# Reading a minibinder's interface with a Methanoculleus response regulator

The starting design is a 63-residue minibinder that lays its strands and loops against a response regulator from an unclassified Methanoculleus, possibly a single domain of that protein.

Target sequence: MTEVPCQRIMVVDDDVFILEVMKELFEPEGIEVVAVESGDACIAELKKGFRGVVLMDIMMPRKDGWETIKEMLDLDLMEGNVVAMLTAKDVPDGELEYIKEHVIDYITKPFEADEIVTVVKGYLDYLA

Starting binder: GPDVRVRLAPKARYPDGSEWNAALYDLRTKRPLGVWILTRDEALAVMESLDPDRVALEVIRAQ

A model of the two together, with the target as the first chain:
Amino acid sequence: MTEVPCQRIMVVDDDVFILEVMKELFEPEGIEVVAVESGDACIAELKKGFRGVVLMDIMMPRKDGWETIKEMLDLDLMEGNVVAMLTAKDVPDGELEYIKEHVIDYITKPFEADEIVTVVKGYLDYLA
Amino acid sequence: GPDVRVRLAPKARYPDGSEWNAALYDLRTKRPLGVWILTRDEALAVMESLDPDRVALEVIRAQ
């Protein structure tokens, strides 16, 4: 396994508790974490040039994770990124089927640290 | 002293405390071990049942 310099993820979650835990999980692994509190902030970071793994919470006020992905698609911001949903429980069916095809995985809460680190490193390897 | 820390906070969407975040930390490595979502009753049970000699408990109030 070769070292990969400058690995980056973006975590999109309105819950600062989750953002803090994600930094504590990934930064010691040598992975930079861009933590944002909303879909609008996510879009702003992508427009500034962020490319990497995006961990997207579904349930956020005003603009949820699915609406955020739809905006990413509409603005051609998906290329160069991998999006995985970070969800507390069952994903609602049906109404966003077109958008669901653009998500690589669903990571459920609760999660164990070793599992999520392993999965995310796999996504980063996919992008490399 | 304790080997683990538990951080509890109401979820941002439920500041009234109907759902809670919990994160367990290994105090020797300072690393998270996992994240759980708890009901109010589960969070209260955790607060009441932890042995402070074995677990450092941090309860964070919603902003």

Binder residues R7, A9, N21 and A23 gather around F17, on a target helix. The binder's third strand forms backbone hydrogen bonds with target F111 and A113, while polar side chains meet the target's acidic D15, E20, E24 and E29. Every edit below is in the binder. All structures and binding changes are computational predictions, not observations.

## Candidate 1

What happens with A9->T + R31->Y?

Result: The candidate is predicted to bind much worse than the starting design. Originally, A9 touches target F17, while the loop residue R31 pairs with target E29, rests on P28 and hydrogen-bonds to the L25 backbone. The candidate cannot be placed reliably, so crowding by threonine and loss of the salt bridge are only possible explanations.

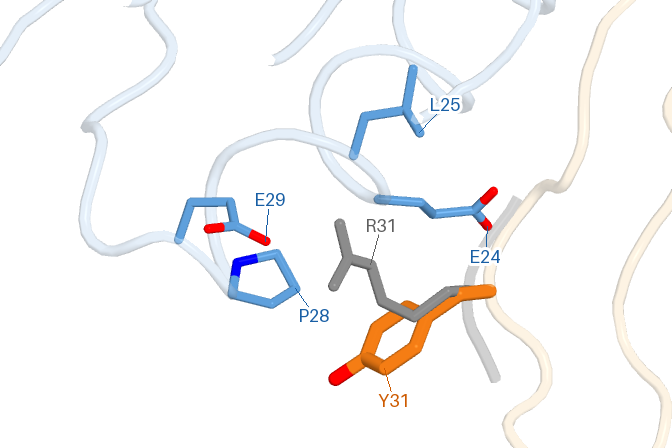
R31->Y, with the old side chain gray, the new one orange, and target E24, L25, P28 and E29 blue. The close-ups each come from a single predicted structure, whose polar contacts are dashed; the description keeps to bonds found in a majority of the models.

## Candidate 2

How does P32->K + V35->M fare?

Result: Predicted binding is much worse. Before the edits, P32 lies against the target helix at V21, E24 and L25, and V35 touches target V21 and F111. Long, flexible side chains may fit poorly where compact ones sat, but no dependable pose shows this.

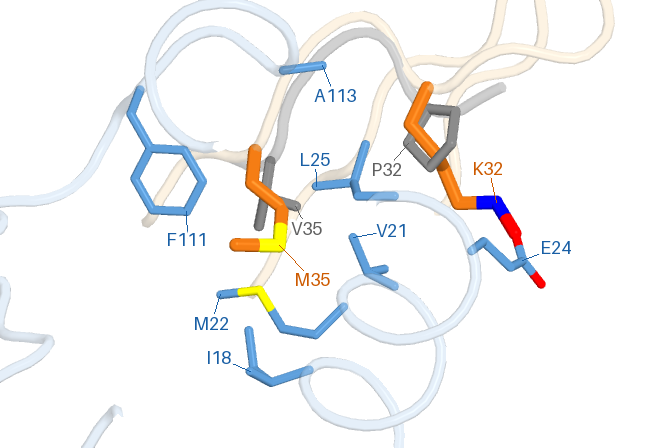
P32->K + V35->M among target I18, V21, E24, L25 and F111.

## Candidate 3

What would you expect from A9->G + N21->D?

Result: It is predicted to bind worse. Both original residues touch target F17, and N21 also hydrogen-bonds to target D15. The new arrangement is uncertain, but glycine removes a methyl group beside the ring, and aspartate could repel D15.

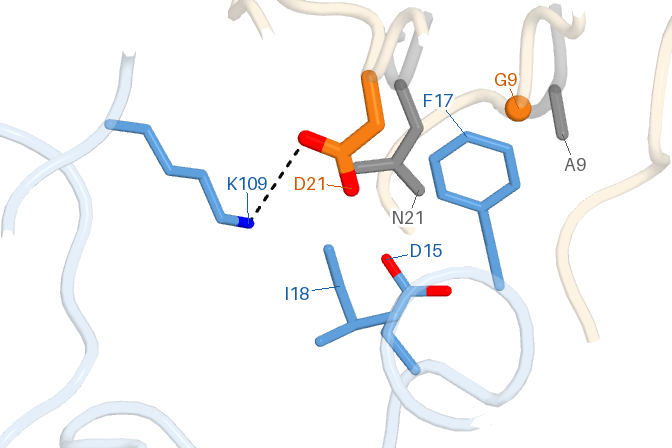
A9->G + N21->D near target D15, F17, I18 and K109.

## Candidate 4

Where does Y25->L + R31->Y lead?

Result: This pair is predicted to bind much worse. Binder Y25, on the second strand, leans on target E24 and hydrogen-bonds to it. Leucine cannot supply that bond, and tyrosine at 31 lacks the charge that pairs with target E29. Either loss could matter, though the candidate's placement is unresolved.

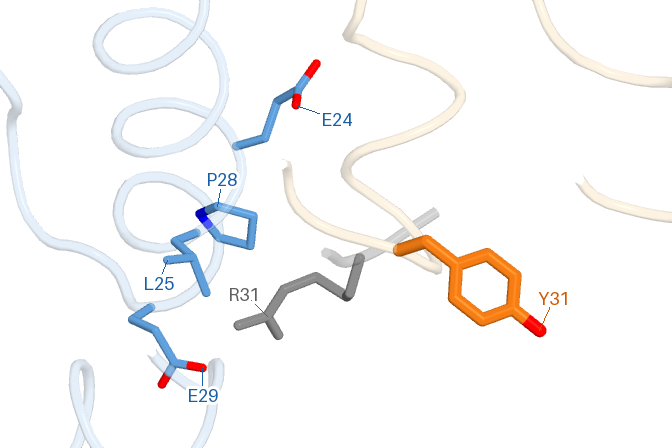
R31->Y, overlaid on the earlier design's pose, beside target E24, L25, P28 and E29.

## Candidate 5

What does R7->N + P32->L do?

Result: Binding is predicted to be worse. R7, on the first strand, lies along target F17 and forms salt bridges with E20 and E24. Asparagine is shorter and neutral, and replacing proline may loosen the binder's loop. Without a trustworthy pose, both ideas remain inferences.

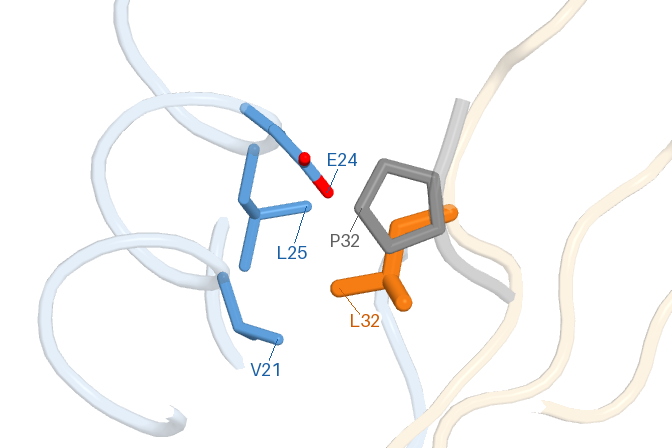
P32->L beside target V21, E24 and L25.

## Candidate 6

What if two side chains shrink, as in N21->G + I37->V?

Result: The candidate is predicted to bind much worse, so the starting design remains the best design so far. Glycine removes the amide that bonds to target D15, and valine shortens the side chain resting on target K109. The new contacts are unclear; glycine might also destabilize the second strand.

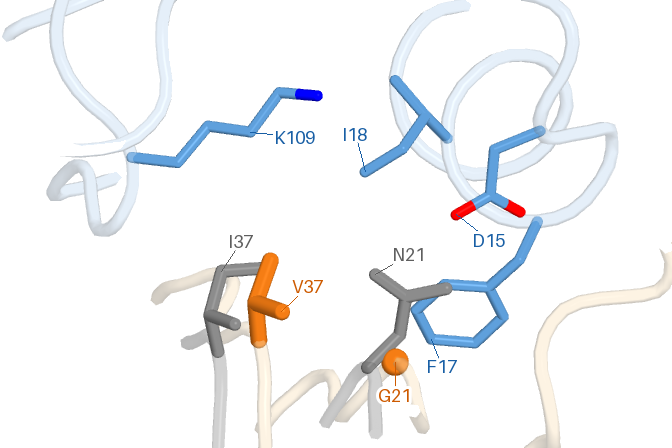
N21->G + I37->V with target D15, F17, I18 and K109.

## Candidate 7

How about K11->S + V35->F?

Result: It is predicted to bind better, and both edits carry forward. V35 touches target V21 and F111, whereas F35 reaches F17, I18, K109 and F111, keeping the backbone bond to F111. S11 gives up lysine's salt bridge to target D15 but also removes a positive charge near target K109. Broader packing, less repulsion or both may explain the gain.

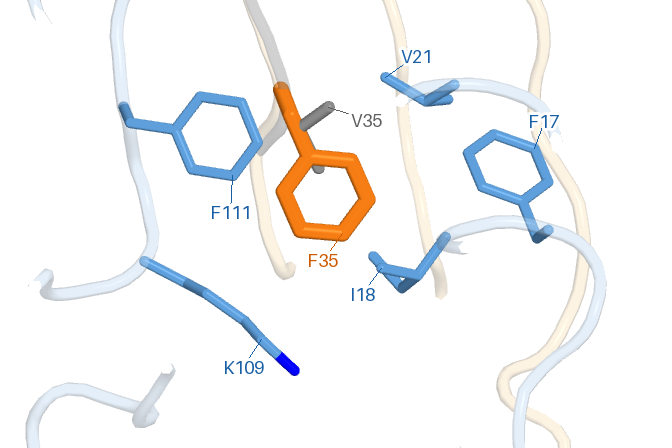
V35->F amid target F17, I18, V21, K109 and F111.

## Candidate 8

On this new background, what comes of R31->Y + L33->I?

Result: Much worse binding is predicted. I33 keeps the backbone bond to target A113, but Y31 only grazes the target, losing arginine's E29 salt bridge and its bond to the L25 backbone. Every candidate containing R31->Y has fared badly, which casts suspicion on it, although it never appears alone.

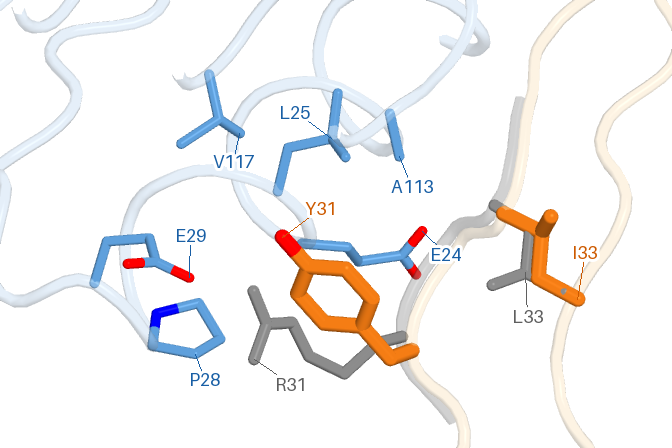
R31->Y + L33->I near target E24, L25, P28, E29, A113 and V117.

## Candidate 9

What follows from R13->S + W36->Y?

Result: The pair is predicted to bind worse. In the best design so far, the loop residue R13 forms a salt bridge with target D57, rests on M59 and bonds to its backbone. Serine scarcely reaches target D14 and M59. Y36 touches target P110 as tryptophan does, so the clearer loss is at 13, though the smaller ring may contribute.

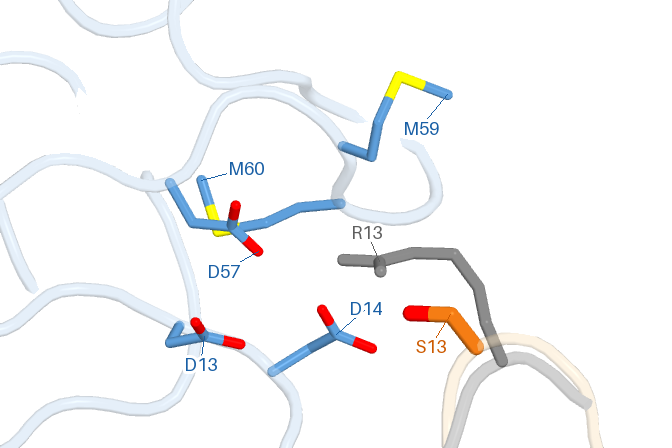
R13->S beside target D13, D14, D57, M59 and M60.

## Candidate 10

Which way does R13->M + F35->H go?

Result: Predicted binding is worse. M13 retains contact with target M59 but loses arginine's polar bonds. H35 still meets target F17, I18 and F111, yet neither it nor binder I37 rests on target K109. A smaller, more polar ring may suit this largely nonpolar patch less well.

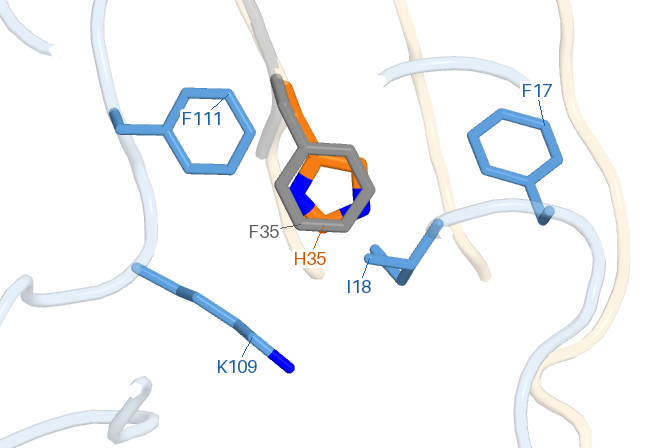
F35->H with target F17, I18, K109 and F111.

## Candidate 11

What is the effect of R7->K + A9->I?

Result: This candidate is predicted to bind much worse. Both original residues touch target F17, and R7 pairs with target E24. Lysine preserves the charge but changes its geometry, while branched isoleucine may crowd F17. No reliable pose separates these possibilities.

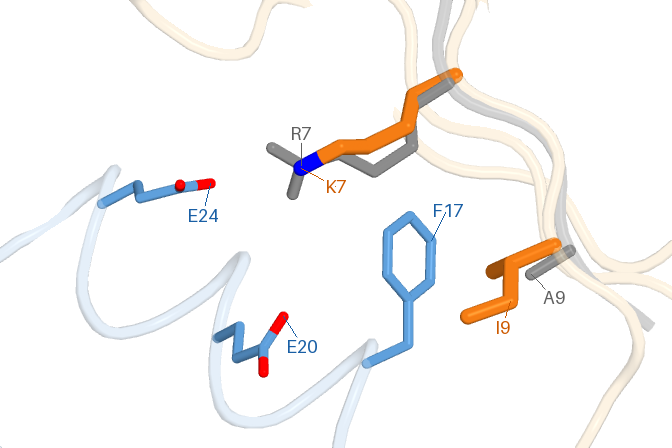
R7->K + A9->I near target F17, E20 and E24.

## Candidate 12

What do two valines bring, in R13->V + A23->V?

Result: Binding is predicted to be much worse. Valine cannot reproduce R13's salt bridge to target D57, and at 23 it adds bulk where alanine already meets target F17. Both are plausible costs, but the modelled complex is too uncertain to confirm either.

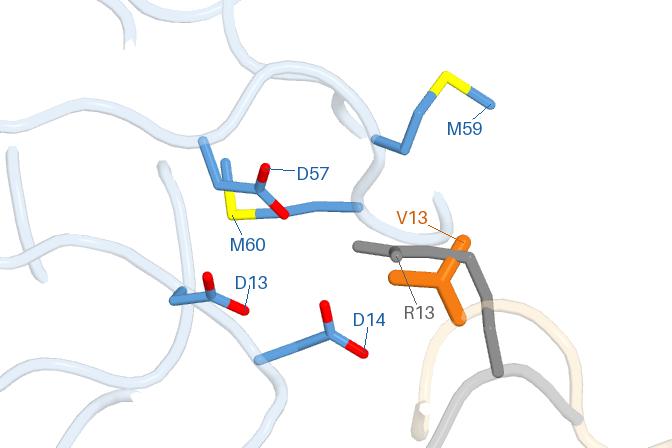
R13->V near target D13, D14, D57, M59 and M60.

## Candidate 13

How does R13->D + F35->V compare?

Result: It is predicted to bind worse. The binder's new aspartate sits near target D14 and D57, where like charges probably repel. Valine at 35 returns to target V21 and keeps F111, giving up the ring's reach to F17, I18 and K109.

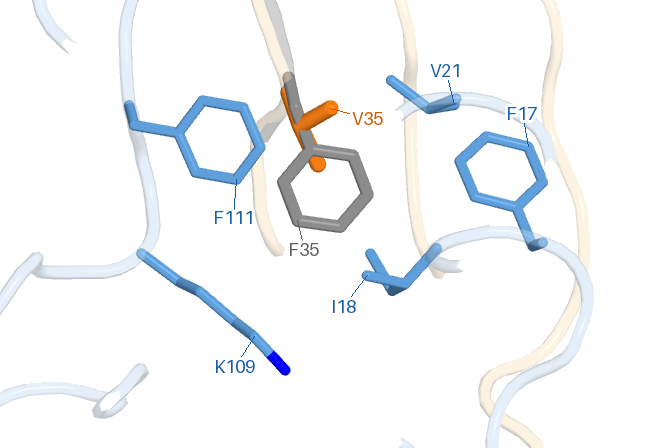
F35->V among target F17, I18, V21, K109 and F111.

## Candidate 14

What if two side chains grow, as in A12->V + G34->L?

Result: Predicted binding is about the same, and neither edit is kept. V12 preserves alanine's contact with target D15, including a backbone hydrogen bond that needs no particular side chain. L34 settles against target E112, which glycine only brushes, while binder I37 loses target K109. These changes may offset each other.

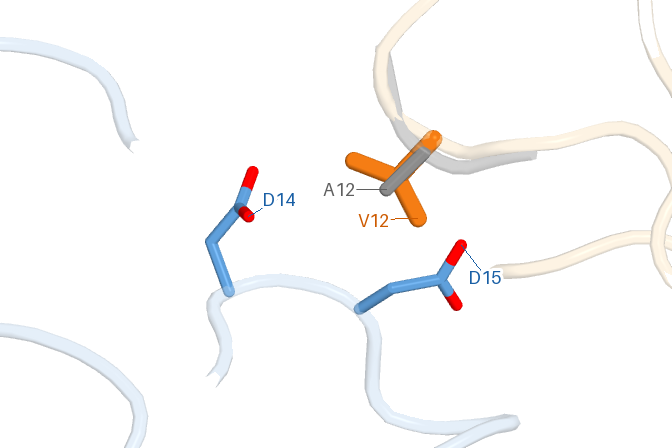
A12->V beside target D14 and D15.

## Candidate 15

What do you make of L8->M + D26->S?

Result: The candidate is predicted to bind better and becomes the best design so far. Neither original strand residue has a lasting contact with the target. Afterwards, M8 merely skims target F17 and S26 still makes no stable contact, so the contacts do not explain the gain.

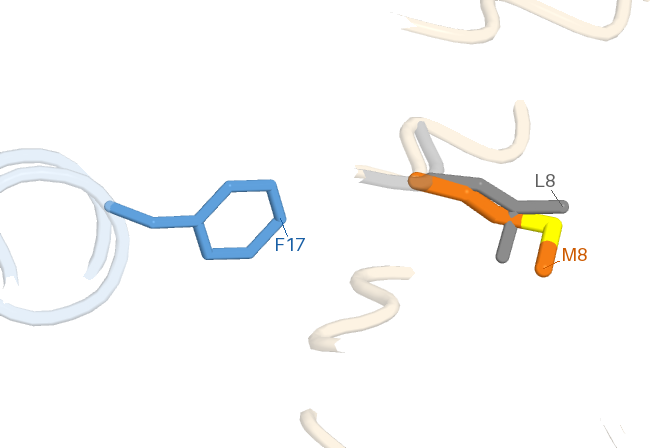
L8->M near target F17.

## Candidate 16

And what of L27->A + L50->D?

Result: It is predicted to bind much better, and both edits carry forward. Neither loop position steadily touches the target before or after. Binder P32 even loses target V21, and binder I37 loses target K109, so contacts cannot account for the improvement. Replacing the leucines might favor the binder's own fold or loop shape, but that is conjecture.

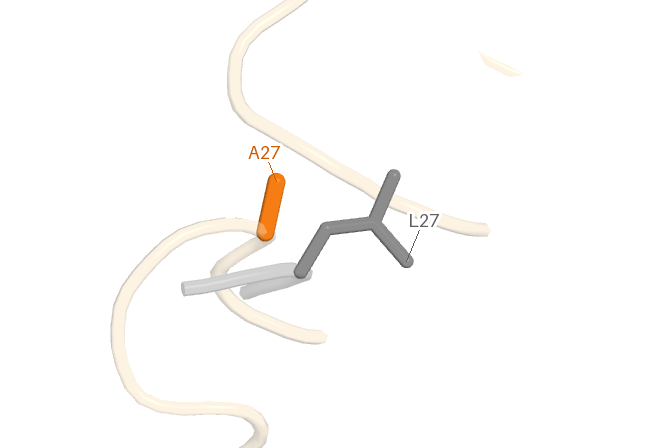
L27->A, with no target residue near enough to draw.

## Candidate 17

How does A23->K + L33->I turn out?

Result: Predicted binding is much worse. K23 keeps target F17, reaches V21 and gains a salt bridge with E24. However, binder R7 loses its own bridge to E24, and binder Y25 loses both its hydrogen bond and its packing there. Since I33 retains the backbone bond to target A113, the likelier cause is lysine displacing established partners.

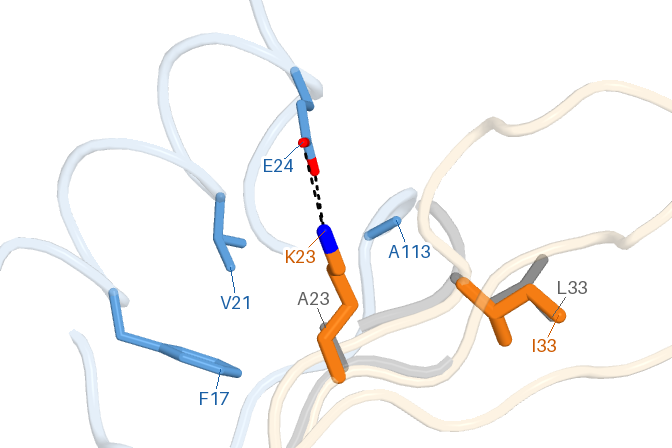
A23->K + L33->I with target F17, V21, E24 and A113.

## Candidate 18

What happens when two arginines are replaced, in R7->T + R13->M?

Result: Binding is predicted to be essentially unchanged, and the edits are not kept. T7 still touches target F17 but loses the salt bridges to E20 and E24. In the best design so far, R13 simply rests on target M59, as methionine also does. The charges appear dispensable on this background, unless the edits have opposing effects.

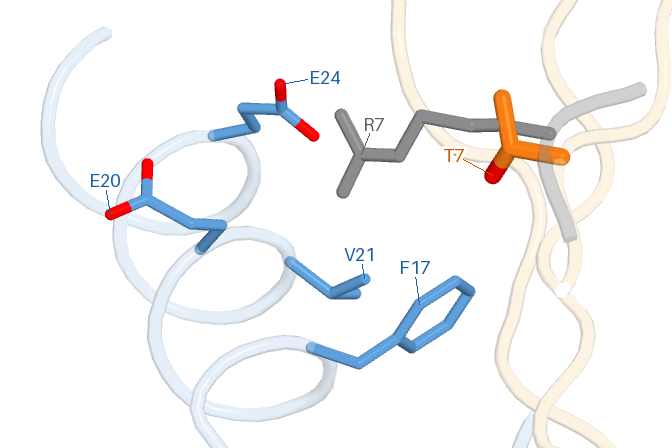
R7->T beside target F17, E20, V21 and E24.

## What this target wants from a binder

The best design overall is candidate 16, predicted to bind much better than the start, with a confidently modelled interface. It carries L8->M + K11->S + D26->S + L27->A + V35->F + L50->D.

Final binder: GPDVRVRMAPSARYPDGSEWNAALYSARTKRPLGFWILTRDEALAVMESDDPDRVALEVIRAQ

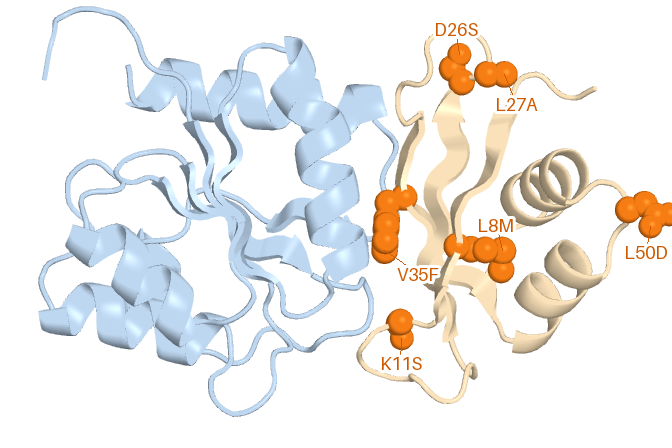
The final complex, with the target pale blue, the binder pale orange and side chains that differ from the start as orange spheres.

The predictions favor a close fit around target F17, with small alanines at binder positions 9 and 23 and an asparagine at 21 that also bonds to target D15. They favor a third strand held by backbone bonds to target F111 and A113, with phenylalanine at 35 spanning the nonpolar patch and tryptophan at 36 on target P110. Along the acidic helix, they favor binder Y25 bonding to target E24 and a positive R31 facing target E29. Binder positions 7 and 13 seem able to do without charge when their packing is preserved.

The models argue against extra bulk at binder positions 9 and 23, acids facing target D14, D15 or D57, tyrosine at 31, and a new salt bridge that displaces existing bonds. Because the edits come in pairs, each single-residue preference is an inference. The largest predicted gain comes from replacing loop leucines that make no steady target contact, so positions outside the interface deserve attention too.